Side-chain swaps in a minibinder against an ASCH domain-containing protein

The target is an ASCH domain-containing protein from a Chloroflexota bacterium.

Target sequence: MTSVTEGSMEKLVLAITAEHADALLDGTRAADHRTSPPAHLPAKAYLAVVGTGTVVGECVLGERSGRTKAGWTLPVTKARRYKRPRPVADFGLQKIPRSFRYV

Starting minibinder sequence: MSEKEKAKAFDKELKELVKEVKKIEGESLEAYEKFHKILKKFAKLYRSSGLPKEALEERIDIFALALMKKGFYFDENELLQ

Predicted structure:
């Protein structure tokens, strides 16, 4: 547990494939990989599925835990699937971001 | 070269890069390294295009979507390097 509570945590919409979102939400995967990580971590991440315009759940992205030639590994905790997918417009965006966008 | 001719040349190269992206399978570190190399090719194309920023935005979106479908995401600042 970080020292930052969820209520004070920065929030972002995270672009993600359906396959990766499902893996995070069912617990078979506990990390996300980005070439350019968000500057303010940990953050609450709303999982926006590429090609659908919908957010299917949320999680917490943690501080960078690993470096590769292709980018950074970000640990994922507290993943929770929504009962119903929500449009990205509910989160203040007109489209899914290219990688992520703070909201 | 006219802006129309520059745009046609760009779009021809863009199509080839998208085809390269579509051929790569899996989520291995090896696959991600291949995507990163293709991103570098696109960045060179972007920087040398001679096109105005407004004309490039849609083309960036096309390239980015192809990569996002493969689970690879980049920040626009990477195009300037």

Every structure and every effect on binding described here is a computed prediction, not a measurement.

Trial 1. The starting binder, as first parent, takes two swaps: tyrosine 32 to lysine and glutamate 76 to aspartate. Tyr32 rests against the target's His33, and Glu76 forms a salt bridge with its Arg98. The modelled interface improves, and both swaps are kept. Lys32 still meets His33, while Asp76 retains the bridge and also packs against Arg98. The shorter acid may fit more snugly, though either swap could be responsible.

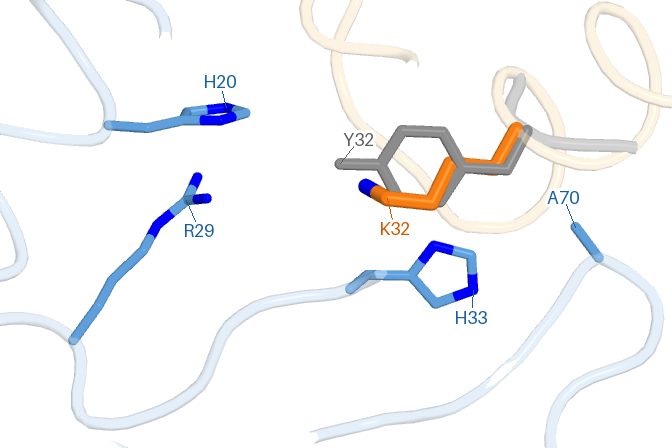
Tyrosine 32 to lysine, with the old side chain in gray, the new in orange, and target residues His20, Arg29, His33 and Ala70 in blue. Here and below, any dashes link polar atoms that lie close in one sampled model; only those that persist from model to model count as bonds in the text.

Trial 2. The swaps are lysine 53 to tyrosine, in helix 3, and aspartate 75 to arginine, in a loop. Lys53 has no lasting target contact, and Asp75 only grazes the target's Thr35, Ser36 and Ser99. Computed binding goes up, making this the parent. Tyr53 also finds no steady partner, but Arg75 lies against target Ser36 and Phe100, so its longer reach is a plausible cause. The gain comes although binder Glu57 loses its salt bridge to target Arg98.

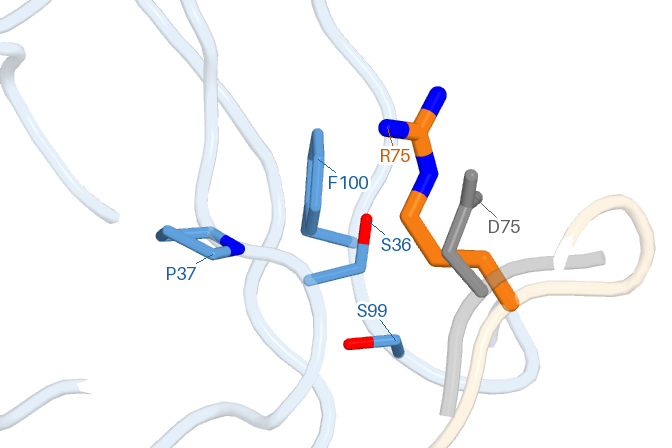
Aspartate 75 to arginine, beside target Ser36, Pro37, Ser99 and Phe100.

Trial 3. Methionine 68 to serine alters a helix 3 residue that lies against the target's Val50 and Arg98. By the model, the variant is far less likely to bind, and it is dropped. No reliable bound arrangement emerges. Serine is probably too short and polar to fill the space that methionine occupies.

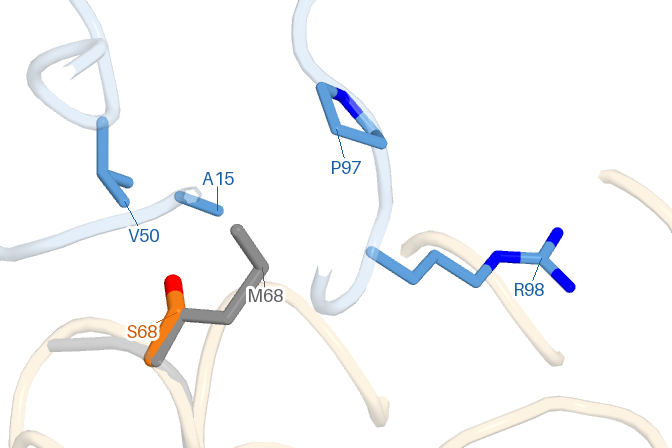
Methionine 68 to serine, overlaid on the parent's pose near target Val50 and Arg98.

Trial 4. Two loop residues change: glutamate 27 to lysine and phenylalanine 72 to leucine. Glu27 touches and hydrogen-bonds to the target's His20 and pairs with its Arg29, while Phe72 leans on target Thr35. The modelled interface deteriorates sharply, so the parent stays. The binder cannot be placed with confidence. Lysine may repel Arg29 and leucine may cover Thr35 poorly, but these effects cannot be separated.

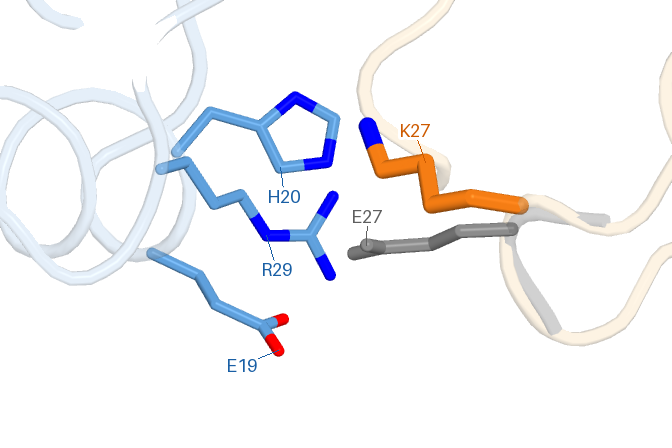
Glutamate 27 to lysine, overlaid on the parent's pose near target Glu19, His20 and Arg29.

Trial 5. Aspartate 61 to glutamate lengthens a helix 3 acid that forms a salt bridge with target Arg98. Computed binding is essentially unchanged, and the parent keeps Asp61. Glu61 bridges to both Lys95 and Arg98 of the target, and binder Phe74 settles against Arg98. The added contacts bring no evident benefit, suggesting that either acid serves.

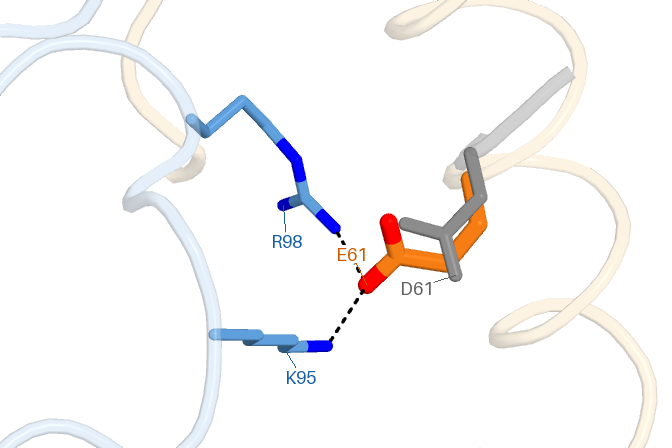
Aspartate 61 to glutamate, with target Lys95 and Arg98.

Trial 6. Leucine 29 to phenylalanine is paired with methionine 68 to leucine. Leu29, in helix 2, contacts the target's Thr68, and binder Met68 contacts its Val50 and Arg98. The result is much inferior by the score and is set aside. Phe29 reaches target Lys69 as well as Thr68, Leu68 keeps only Val50, and binder Tyr73 gains a hydrogen bond to target His20. Branched leucine may fit less well than flexible methionine, although this pair alone cannot assign the blame.

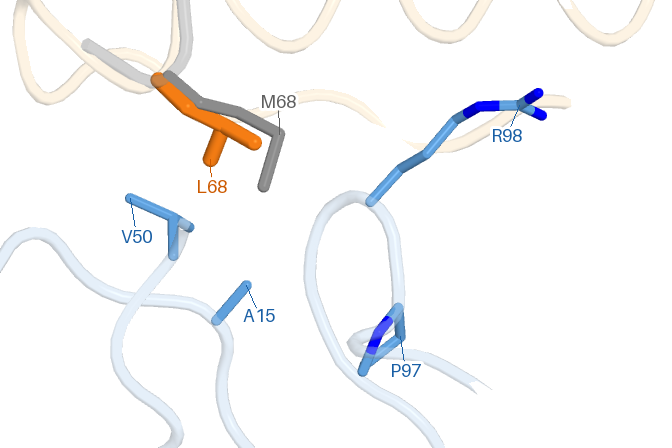
Methionine 68 to leucine, among target Ala15, Val50, Pro97 and Arg98.

Trial 7. Phenylalanine 72 to histidine and phenylalanine 74 to leucine alter the same loop. Phe72 sits against target Thr35, whereas Phe74 merely brushes target Thr35, Arg98 and Ser99. Computed binding goes down steeply, and neither swap is kept. The model finds no trustworthy placement. The two hydrophobic rings may help shape the loop carrying binder Tyr73, which lies between them.

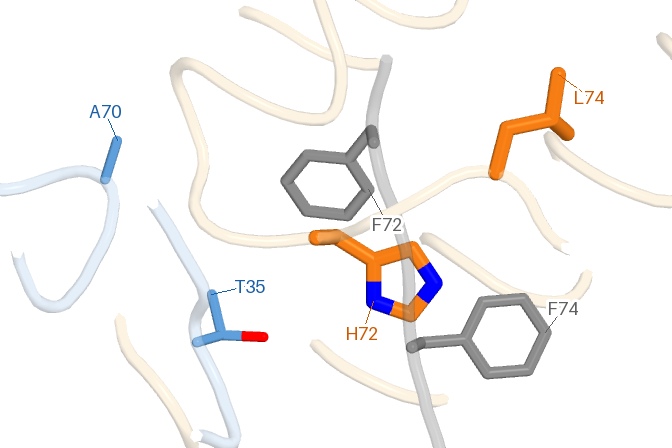
Phenylalanine 72 to histidine and phenylalanine 74 to leucine, with target Thr35 and Ala70.

Trial 8. Phenylalanine 72 to methionine replaces the ring on target Thr35 with a flexible nonpolar chain. This variant is inferior by the score, leaving the parent in place. Met72 makes only glancing contact with Thr35. Hydrophobicity alone therefore seems insufficient, and the broad, rigid ring probably matters.

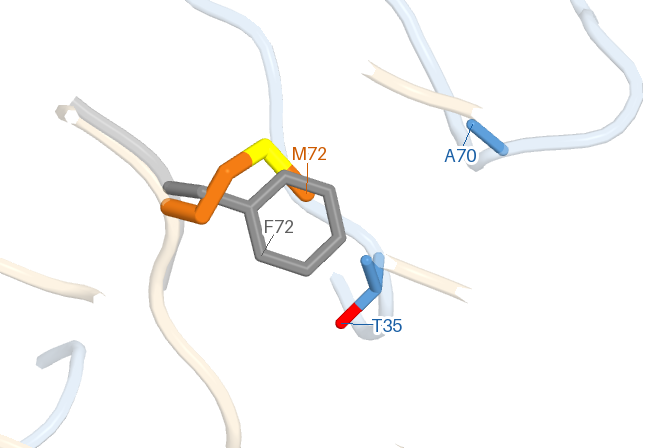
Phenylalanine 72 to methionine, next to target Thr35 and Ala70.

Trial 9. Glutamate 57 to histidine accompanies phenylalanine 72 to leucine. In the parent, Glu57 of helix 3 scarcely reaches the target's Lys95 and Arg98, and Phe72 covers its Thr35. The model rates binding as much less likely, and the pair is discarded. There is no dependable complex to inspect. Losing Phe72 is the likelier cause, given trial 8, but removing an acid near two basic residues may contribute.

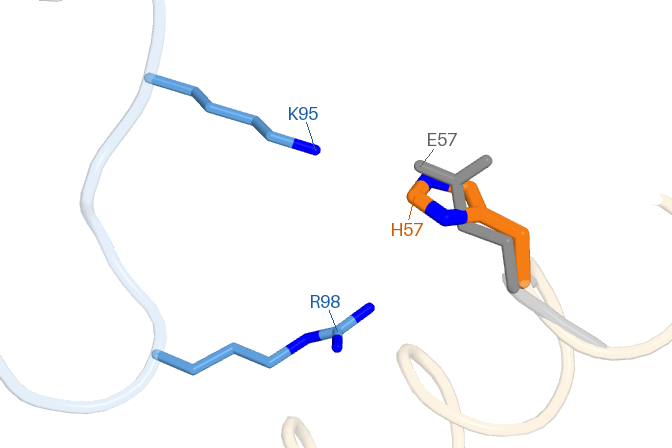
Glutamate 57 to histidine, overlaid on the parent's pose beside target Lys95 and Arg98.

Trial 10. The swaps are arginine 75 to asparagine and aspartate 76 to glutamate. Arg75 contacts the target's Ser36 and Phe100, while Asp76, in helix 4, both packs and pairs with its Arg98. The modelled interface deteriorates, and the parent is retained. Asn75 keeps only Phe100, and Glu76 only the salt bridge. Either loss of packing could explain the decline, in keeping with trials 1 and 2.

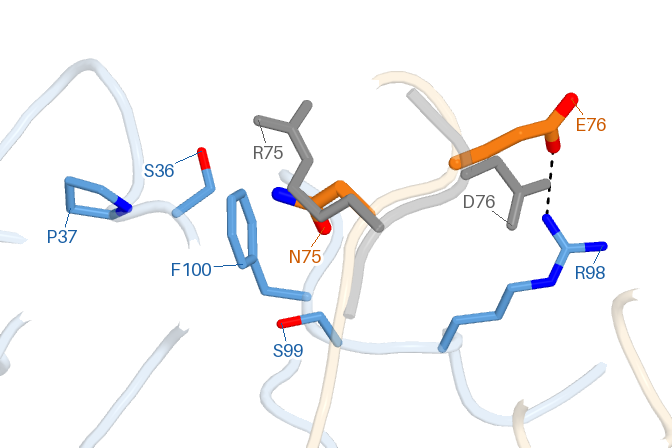
Arginine 75 to asparagine and aspartate 76 to glutamate, with target Ser36, Arg98 and Phe100.

Trial 11. Glutamate 27 to aspartate is combined with histidine 36 to phenylalanine. Glu27 engages the target's His20 and Arg29; His36, in helix 2, touches target Ala70 and hydrogen-bonds to the backbone of target Lys69. The variant is superior by the score and becomes the parent. Asp27 keeps the hydrogen bond and salt bridge but no longer packs against His20. Phe36 gives up the backbone bond and spans target Thr35 and Ala70. A nonpolar ring may suit their methyl groups, although its contribution is not isolated.

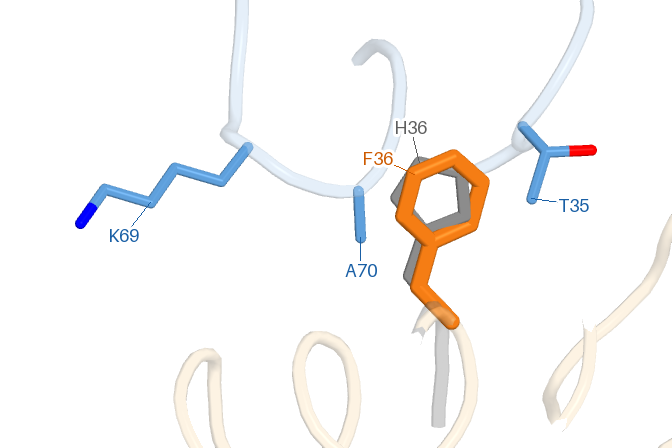
Histidine 36 to phenylalanine, by target Thr35, Lys69 and Ala70.

Trial 12. Helix 2 takes two swaps, lysine 32 to phenylalanine and phenylalanine 36 to arginine. Lys32 rests on the target's His33, and Phe36 on its Thr35 and Ala70. A large fall in computed binding follows, and the parent stands. Phe32 touches target His33, Arg34, Thr35 and Ala70, while Arg36 keeps the packing and restores the bond to target Lys69's backbone. These richer contacts do not explain the loss.

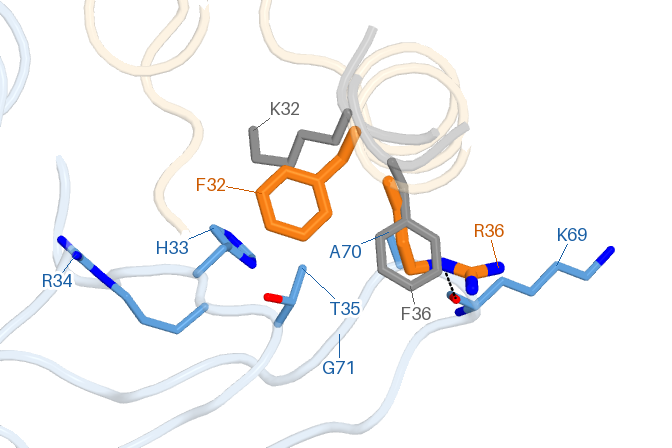
Lysine 32 to phenylalanine and phenylalanine 36 to arginine, with target His33, Arg34, Thr35, Lys69 and Ala70.

Trial 13. Glutamate 78 to leucine replaces a helix 4 residue that hydrogen-bonds to target Ser36. By the model, this design is more likely to bind, and it is carried forward. Leu78 only skims target Thr35 and Ser36, so no new contact accounts for the gain. Possibly the glutamate's hydrogen bond does not repay the cost of partly withdrawing its charge from water.

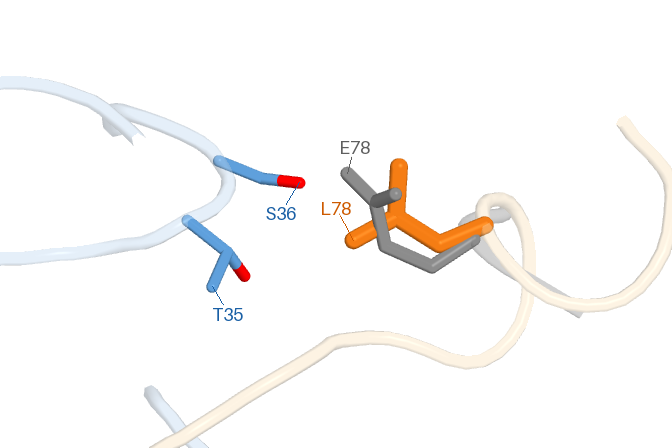
Glutamate 78 to leucine, near target Thr35 and Ser36.

Trial 14. Methionine 68 to leucine is now made alone, at the position facing target Val50 and Arg98. The modelled interface deteriorates greatly, and Met68 stays. Leu68 still touches both partners, so lost contacts are no explanation. As in trial 6, binder Tyr73 gains a hydrogen bond to target His20, hinting that leucine's shape shifts the neighbouring loop. This swap could account for much of that earlier decline.

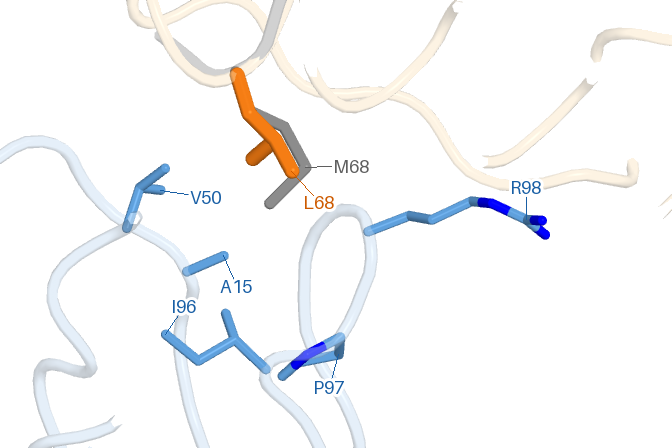
Methionine 68 to leucine, with target Ala15, Val50, Ile96, Pro97 and Arg98.

Trial 15. Aspartate 61 to glutamate is joined by arginine 75 to tryptophan. Asp61 pairs with the target's Arg98, and Arg75 now rests on its Phe100 alone. By the score the variant is far inferior, and it is not adopted. Its position on the target is uncertain. Since Glu61 is tolerated in an earlier parent, suspicion falls on tryptophan's bulk or the loss of arginine's charge.

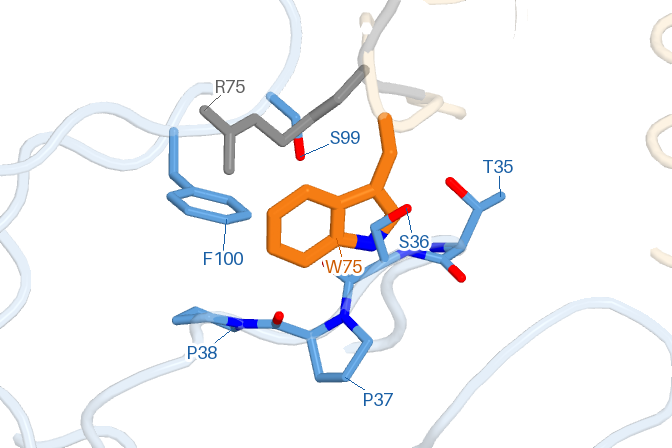
Arginine 75 to tryptophan, overlaid on the parent's pose near target Ser36, Pro37 and Phe100.

Trial 16. The swap is tyrosine 73 to methionine. This loop tyrosine nestles among the target's Ala15, Ile16, Arg34 and Ser99, hydrogen-bonds to the backbone of its Thr17, and makes a backbone hydrogen bond with its Thr35. Computed binding drops heavily, so Tyr73 remains. No credible complex is predicted. Methionine lacks both the ring and the hydroxyl, which probably anchor the loop together.

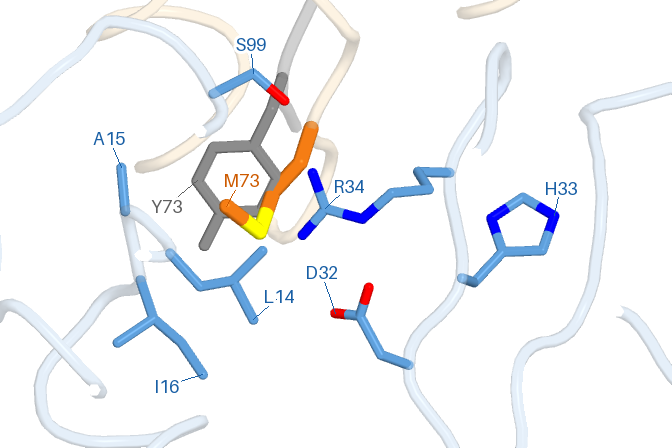
Tyrosine 73 to methionine, among target Ala15, Ile16, Arg34 and Ser99.

The best design overall comes from trial 13. It is far superior to the start by the score, and its interface is predicted with confidence. It carries the new residues Asp27, Lys32, Phe36, Tyr53, Arg75, Asp76 and Leu78.

Final sequence: MSEKEKAKAFDKELKELVKEVKKIEGDSLEAKEKFFKILKKFAKLYRSSGLPYEALEERIDIFALALMKKGFYFRDNLLLQ

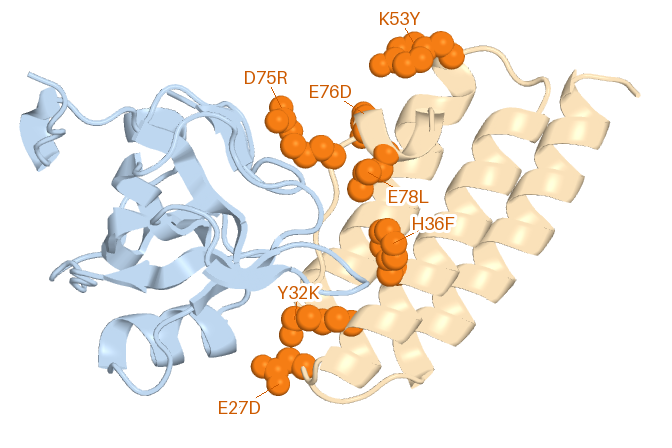
The final complex, with the target in pale blue, the binder in pale orange, and side chains that differ from the start as orange spheres.

The predictions favor a binder built around Met68, Phe72 and Tyr73, each supported by single swaps. Position 68 calls for a long, unbranched nonpolar chain against target Val50 and Arg98. Position 72 suits a phenyl ring over target Thr35, and position 73 a tyrosine that packs by target Ala15 and Ile16 while bonding to the Thr17 backbone.

Around this core, the predictions favor acids facing the target's arginines: aspartate or glutamate at binder position 61 and aspartate at 76 for Arg98, and an acid at 27 for Arg29. The binder's Lys32, Phe36 and Arg75 add packing against the target's His33, Ala70 and Phe100, respectively. Except at position 61, these preferences rest on paired swaps and are less certain. At binder position 78, leucine is preferred to glutamate despite making little contact.

Predicted binding suffers with serine or leucine at binder position 68 and with methionine at 72 or 73. Paired swaps also caution against Lys27, Phe32 with Arg36, Trp75, and leucine or histidine at 72. On this target, the model appears to reward the shape of a few well-placed side chains more than additional contacts.